The starting design is a 126-residue nanobody that sits against a GNAT family acetyltransferase from Campylobacter, mainly through its CDR3 loop. Every structure and every effect on binding described here is a computed prediction, not a measurement.

Target sequence: MKFIFKHFSSLSVSEFYEIIRLRIKIFVVEQKCAYEECDEKDKDAYFLMVLSDDAQLVGTLRILKRGVSFPQISIGRVAVDARYRGQRIARQMLEAAINFYC

Starting nanobody: QVQLVESGGGSVQAGGSLRLSCAASGNISGIYLMGWFRQAPGKEREGVAALYTDSGSTYYADSVKGRFTVSLDNAKNTVYLQMNSLKPEDTALYYCAAADVNFGGGIRELRLAKYWGQGTQVTVSA

A model of the two together, with the target as the first chain:
Amino acid sequence: MKFIFKHFSSLSVSEFYEIIRLRIKIFVVEQKCAYEECDEKDKDAYFLMVLSDDAQLVGTLRILKRGVSFPQISIGRVAVDARYRGQRIARQMLEAAINFYC
Amino acid sequence: QVQLVESGGGSVQAGGSLRLSCAASGNISGIYLMGWFRQAPGKEREGVAALYTDSGSTYYADSVKGRFTVSLDNAKNTVYLQMNSLKPEDTALYYCAAADVNFGGGIRELRLAKYWGQGTQVTVSA
């Protein structure tokens, strides 16, 4: 698996589409958690994309810089494809995000 | 290492109230999120209430909004869940959870908590 960090401004349209698709699949369809997914904070965020060997997006999160939502850096929108759960992927993603901004 | 110990579970009749407590101990200085999950027999675990320790912001599942209140006593490092107007469908094992990552808000991220208690049973009879 490949872990890729990009700022919103460096995402292609296709990359952002896949990120939103995964977030909707996990949060809205699976978890039935009907929040507004696009809250404008994505535009100032870094994104982690976790790609399978087949280049499929299987995990994502966003990193918000200081001052966007809180005085401190925050991590949100953590989504992992159901097929990859139980493999500690979410923990690896959180660790990678912490290392990225430290 | 953080340890979480729940207490306050029990049996009540519908319409009654209970207050759950979760005492946190150990290296708690880095805890950004505390909250409650529940799991009824044969059902998936669901987040109930979340409290963000730096902002004091609280978030609730729609099924408990207006009936449950989460709060934190910083002096005792204890998070509480006040449950009012209890219904039979609130019957579940209630878990305390805590995270050392700043997730920035919401209840969904509580599922990524690093520390979990053993749970306390709440039973609401008709």

Numbering runs sequentially along each chain, with no antibody scheme. The binder's N102 hydrogen-bonds to the target's I73 backbone, lies against S74 and pairs backbone to backbone with I75. Binder residues V101, F103 and L112 make nonpolar contacts with the target's I75, L94 and V78, respectively. The binder's R108 forms a salt bridge with target E37, and its R111 hydrogen-bonds to the V78 backbone. From CDR2, S55 rests on target F70. Each mutant is made from the incumbent, the best design so far, and compared with it.

N102D/R108P is predicted to bind more weakly. The model cannot place this mutant reliably. Besides its salt bridge, the binder's R108 lies against target F27, C33 and Y35. Proline removes that reach and charge, while aspartate changes the hydrogen bonding available at 102. Either edit could be responsible.

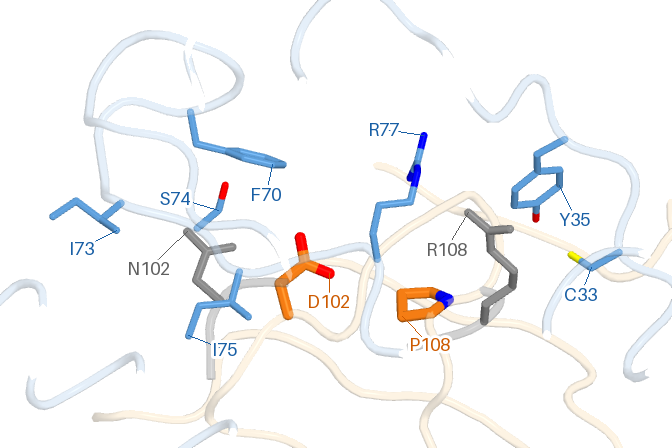
N102D/R108P overlaid on the earlier pose near target C33, Y35, I73 and I75, with old side chains gray, new ones orange and target residues blue. The close-ups each come from a single predicted structure, whose polar contacts are dashed; the text goes by what most predictions agree on, which may be fewer bonds.

R108G also gives weaker predicted binding, with no dependable pose. Glycine has nothing to offer target E37 or the patch around F27. Relief from the like charge of nearby target R77 apparently does not compensate.

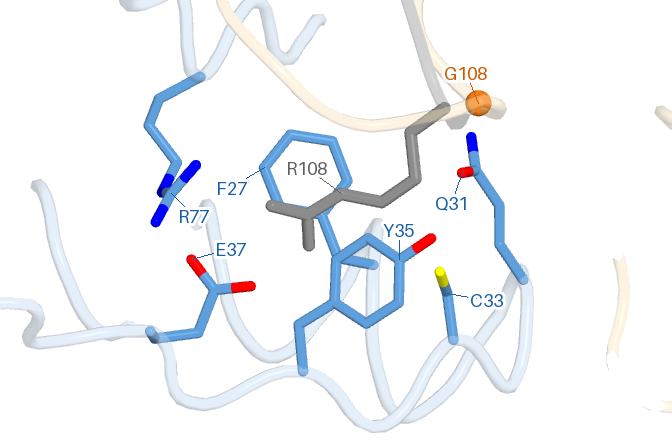
R108G overlaid on the earlier pose, with target F27, C33, Y35, E37 and R77.

With R108I, predicted binding is again weaker, and the placement is uncertain. Isoleucine supplies nonpolar surface, but it is short, branched and neutral. The site seems to want arginine's length, its charge or both.

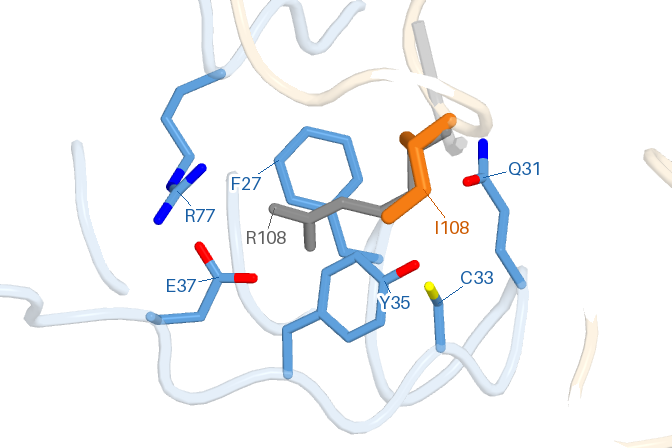
R108I overlaid on the earlier pose, among target F27, C33, Y35 and E37.

The pair F103W/G104Y is predicted to bind more weakly. In the incumbent, F103 rests on the target's helical L94, and G104 only grazes target F70, S74 and I75. The mutant has no settled pose. Added bulk may crowd this stretch, though neither edit can be singled out.

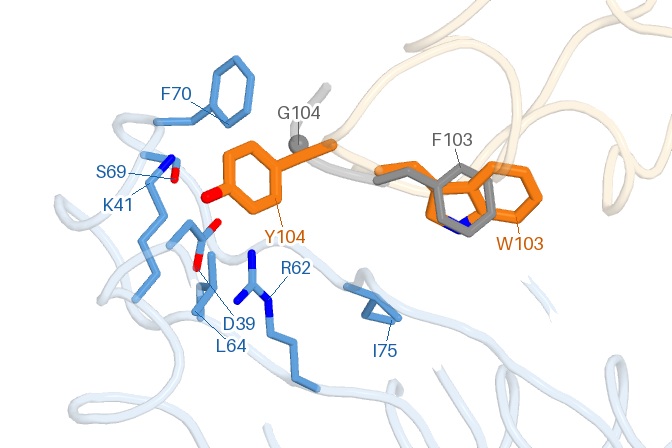
F103W/G104Y overlaid on the earlier pose, near target R62, L64, F70 and I75.

N102D alone weakens predicted binding and leaves the pose unresolved. Asparagine's amide can donate a hydrogen bond to a backbone carbonyl, whereas aspartate normally only accepts. Losing the bond to target I73 is a plausible cause.

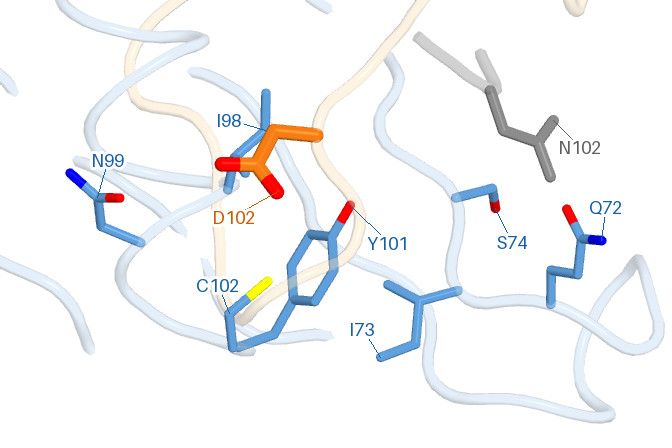
N102D overlaid on the earlier pose, beside target Q72, I73 and S74.

I107G is predicted to bind more tightly and becomes the incumbent. I107 only brushes target Y35, and glycine makes no lasting contact, so the changes lie elsewhere. The binder's G104 gains a backbone hydrogen bond with target I75, its D54 bonds to target Q72, and its L112 meets target L94, while the salt bridge from R108 to target E37 is lost. Removing the branched isoleucine may let CDR3 settle differently.

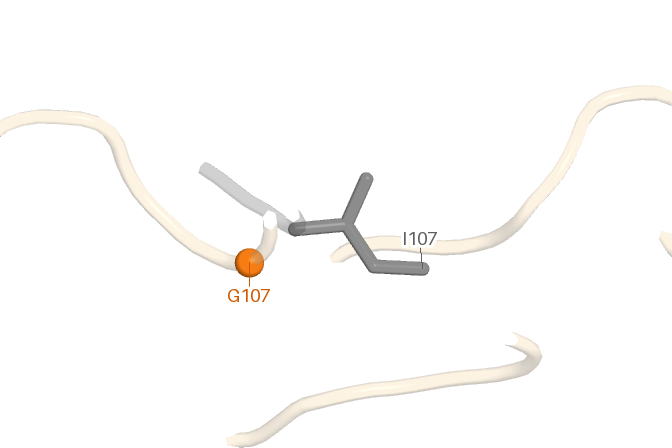
I107G, with the I107 binder overlaid on the G107 pose and no target residue near enough to draw.

For V101I/L112V, the prediction is much weaker binding. In the incumbent, V101 sits against target I75 and I98, while L112 touches target V78 and L94 and has a backbone hydrogen bond to R91. The mutant cannot be docked with confidence. Both edits stay hydrophobic, which suggests that shape matters at one or both positions.

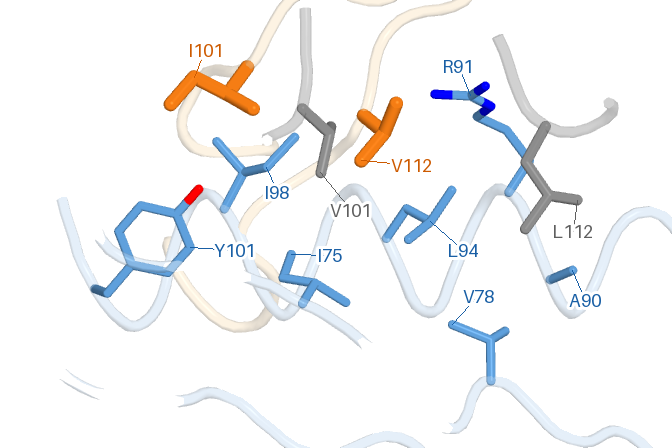
V101I/L112V overlaid on the earlier pose, with target I75, V78, R91, L94 and I98.

Y52R/F103E is predicted to bind far more weakly, and no trustworthy pose emerges. Both edits replace aromatic rings with charges: Y52, in CDR2, lies on target F70, and F103 on target L94. A carboxylate against leucine is a likely poor match, but this pair does not isolate it.

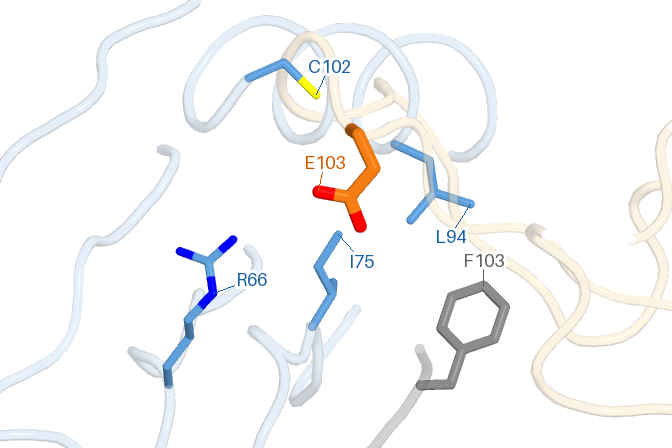
The F103E edit overlaid on the earlier pose, near target I75 and L94.

G104N tightens predicted binding and is carried forward. Glycine offers only its backbone bond with target I75. Asparagine keeps that bond, adds a hydrogen bond to target S74, and nestles against L64, F70 and S74. The bond from binder D54 to target Q72 disappears, but a small polar side chain at this strand edge appears to be worth more.

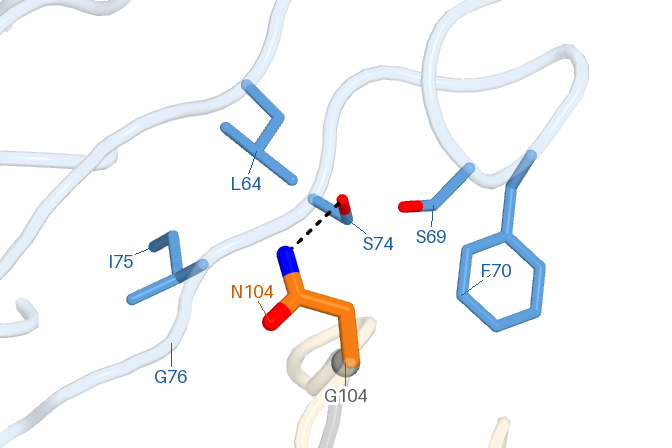
G104N with target L64, F70, S74 and I75.

Y32W, in CDR1, is predicted to bind more weakly. Tyrosine just skims target Q72, whereas tryptophan lies against it. The contacts do not explain the loss, and show that more contact need not mean a better design.

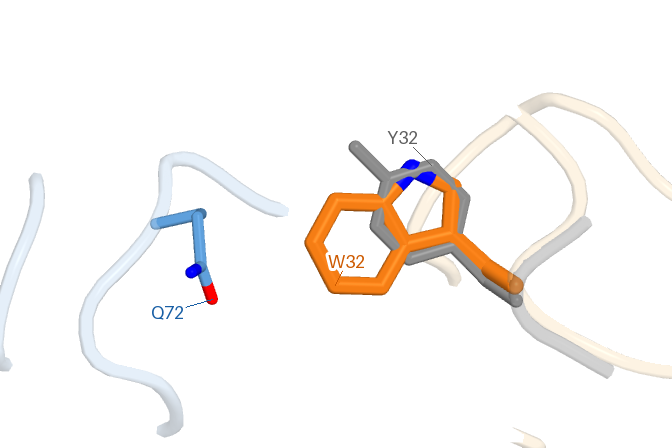
Y32W beside target Q72.

Under N104D, predicted binding becomes tighter, giving a new incumbent. Aspartate gives up asparagine's contacts with target F70 and S74 but forms a salt bridge with target R62 and a hydrogen bond to the G76 backbone. It lies against L64 and I75 and keeps the backbone pairing, while binder Y32 now meets target Q72. The size hardly changes, so the charge facing R62 probably accounts for the gain.

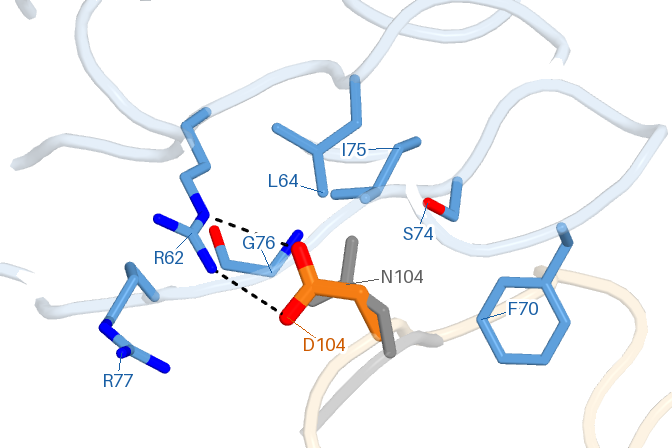
N104D with target R62, L64, S74, I75 and G76.

L112I is predicted to bind much more weakly, with no reliable placement. The binder's leucine spans target V78 and L94. Isoleucine has the same volume but branches nearer the backbone, so this site seems to select for shape as well as hydrophobicity.

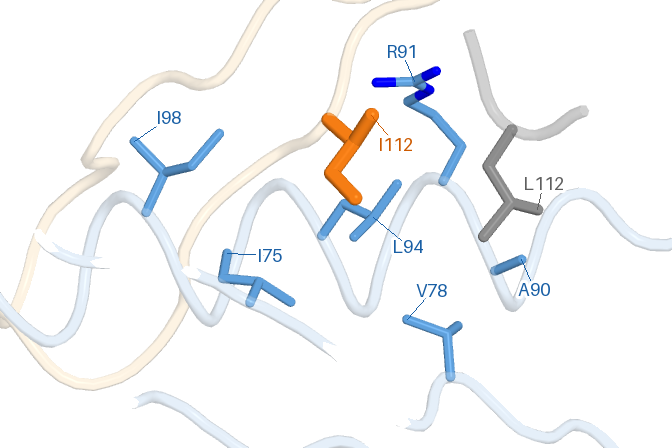
L112I overlaid on the earlier pose, among target V78, A90, R91 and L94.

D104L makes predicted binding far weaker, and the model finds no convincing pose. Leucine resembles aspartate in outline but cannot pair with target R62 or bond through its side chain to G76. Despite neighboring L64 and I75 on the target, the position appears to need polarity.

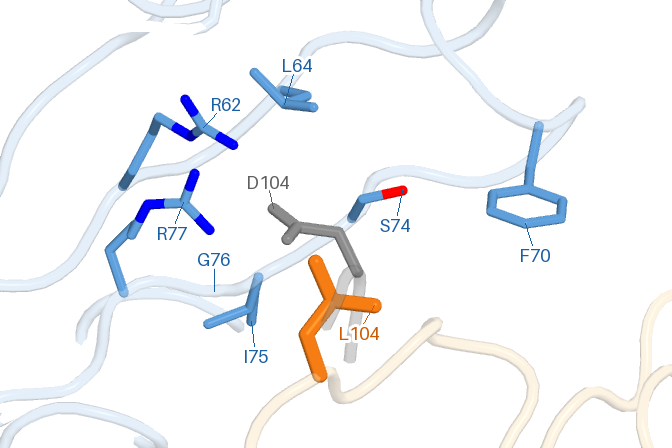
D104L with target R62, L64, I75 and G76.

A113Q is likewise predicted to bind much more weakly, and its pose is indeterminate. The binder's A113 has no persistent target contact, so no lost interaction explains this. A larger, polar residue might disturb the loop next to L112.

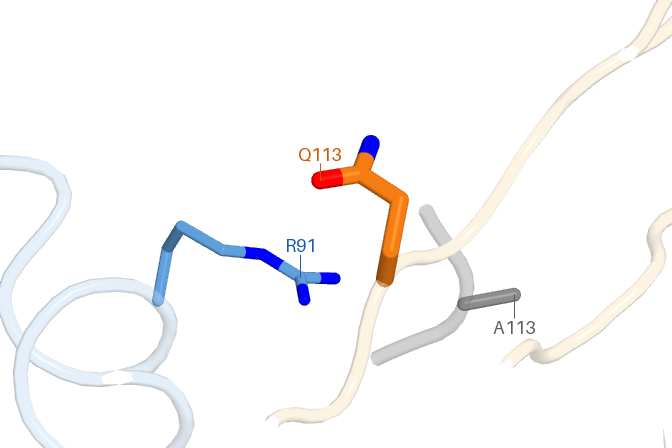
A113Q overlaid on the earlier pose, near target R91.

The prediction for L112F/K114L is far weaker binding, without a well-defined pose. Phenylalanine may be too bulky for leucine's place between target V78 and L94. Binder K114 has no regular target partner, but its replacement could also contribute.

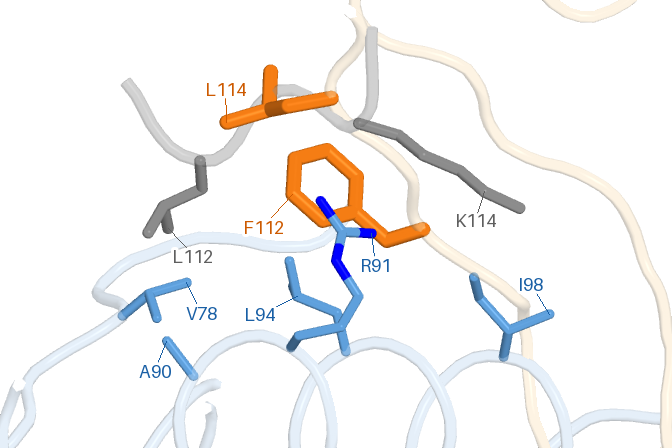
L112F/K114L overlaid on the earlier pose, with target V78, R91, L94 and I98.

A113S is predicted to bind much more weakly, again with uncertain placement. Serine adds only a hydroxyl, so bulk alone is an unlikely cause. The contacts are silent here, but both replacements are polar, and alanine may help support the loop's conformation.

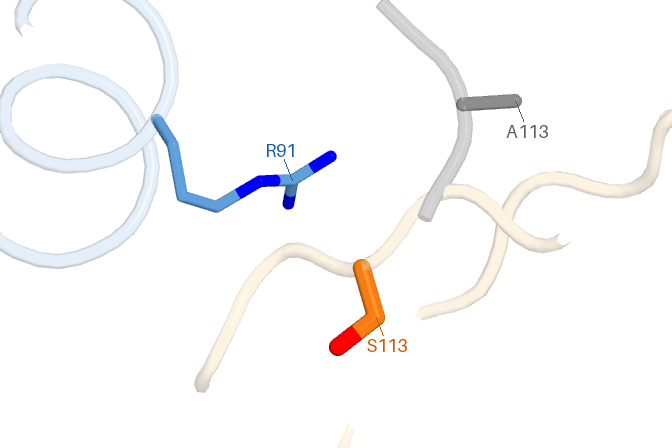
A113S overlaid on the earlier pose, beside target R91.

Y52R/G107L is predicted to bind more tightly, and both edits enter the incumbent. R52 rests on target F70 as tyrosine does, an arrangement that can suit arginine's flat, charged end. L107, like glycine, has no stable target contact. Binder R108 gains contact with target F27, while Y32 leaves target Q72, N102 leaves target F70, and D104 loses its bond to target G76. Neither edit can claim the gain alone. The result does point toward F103E as the liability in Y52R/F103E, although the backgrounds differ.

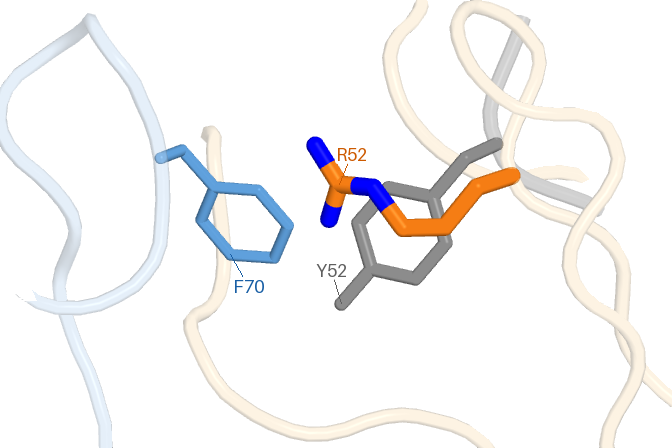
The Y52R edit beside target F70.

D104A is predicted to bind more weakly. Alanine preserves the backbone hydrogen bond with target I75 but loses the salt bridge to R62 and the side-chain contacts with L64 and I75. This supports the inference that aspartate contributes well beyond its backbone.

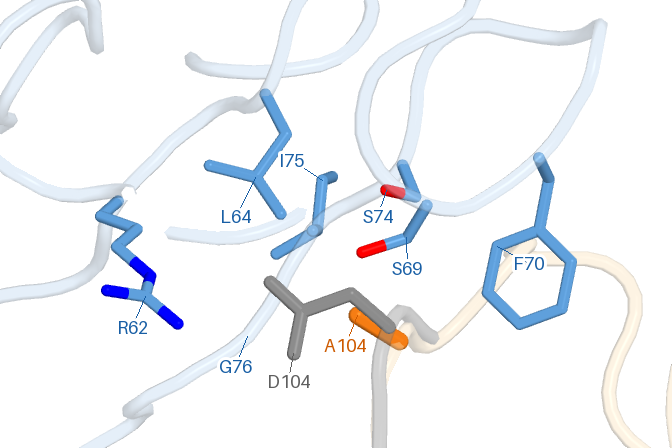
D104A with target R62, L64, S74 and I75.

The best design overall carries Y52R/G104D/I107L relative to the start. It is predicted to bind much more tightly than the starting nanobody, with moderate confidence in the modelled interface.

Final nanobody: QVQLVESGGGSVQAGGSLRLSCAASGNISGIYLMGWFRQAPGKEREGVAALRTDSGSTYYADSVKGRFTVSLDNAKNTVYLQMNSLKPEDTALYYCAAADVNFDGGLRELRLAKYWGQGTQVTVSA

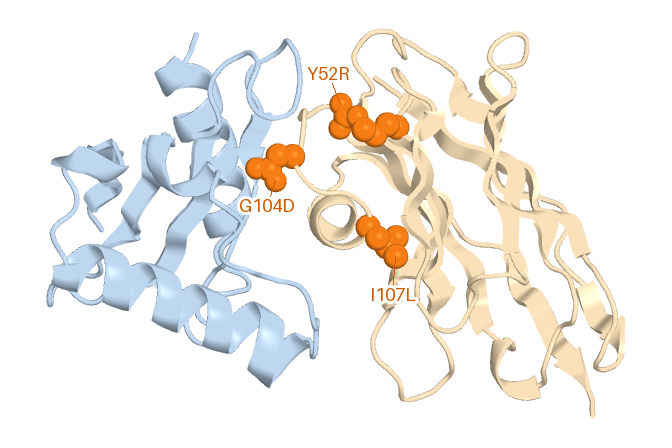
The whole final complex, with the target pale blue, the binder pale orange and side chains that differ from the start as orange spheres.

The predictions favor a CDR3 that runs along the target's I73 to G76 segment, with the backbones of binder positions 102 and 104 bonded to I75. Position 102 prefers asparagine to aspartate, probably as a donor to the target's I73 backbone. Position 104 does best with aspartate facing target R62; asparagine improves on glycine, while alanine and especially leucine fall short of aspartate. At 108 they favor arginine, which in the final model reaches target F27 and C33 and again pairs with E37. Next to it, binder E109 bonds to the target's R77 backbone.

The favored nonpolar contacts are binder V101 on target I75, F103 on L94 and L112 on V78. Leucine at 112 has the most direct support, since 101 and 103 are changed only in pairs. Target F70 accepts tyrosine or arginine from binder position 52, and position 107 seems to act indirectly, with glycine and leucine both appearing in improved designs. The predictions argue against reshaping L112, shortening and neutralizing R108, enlarging Y32 to tryptophan, or making A113 polar, even though that alanine has no steady hold on the target.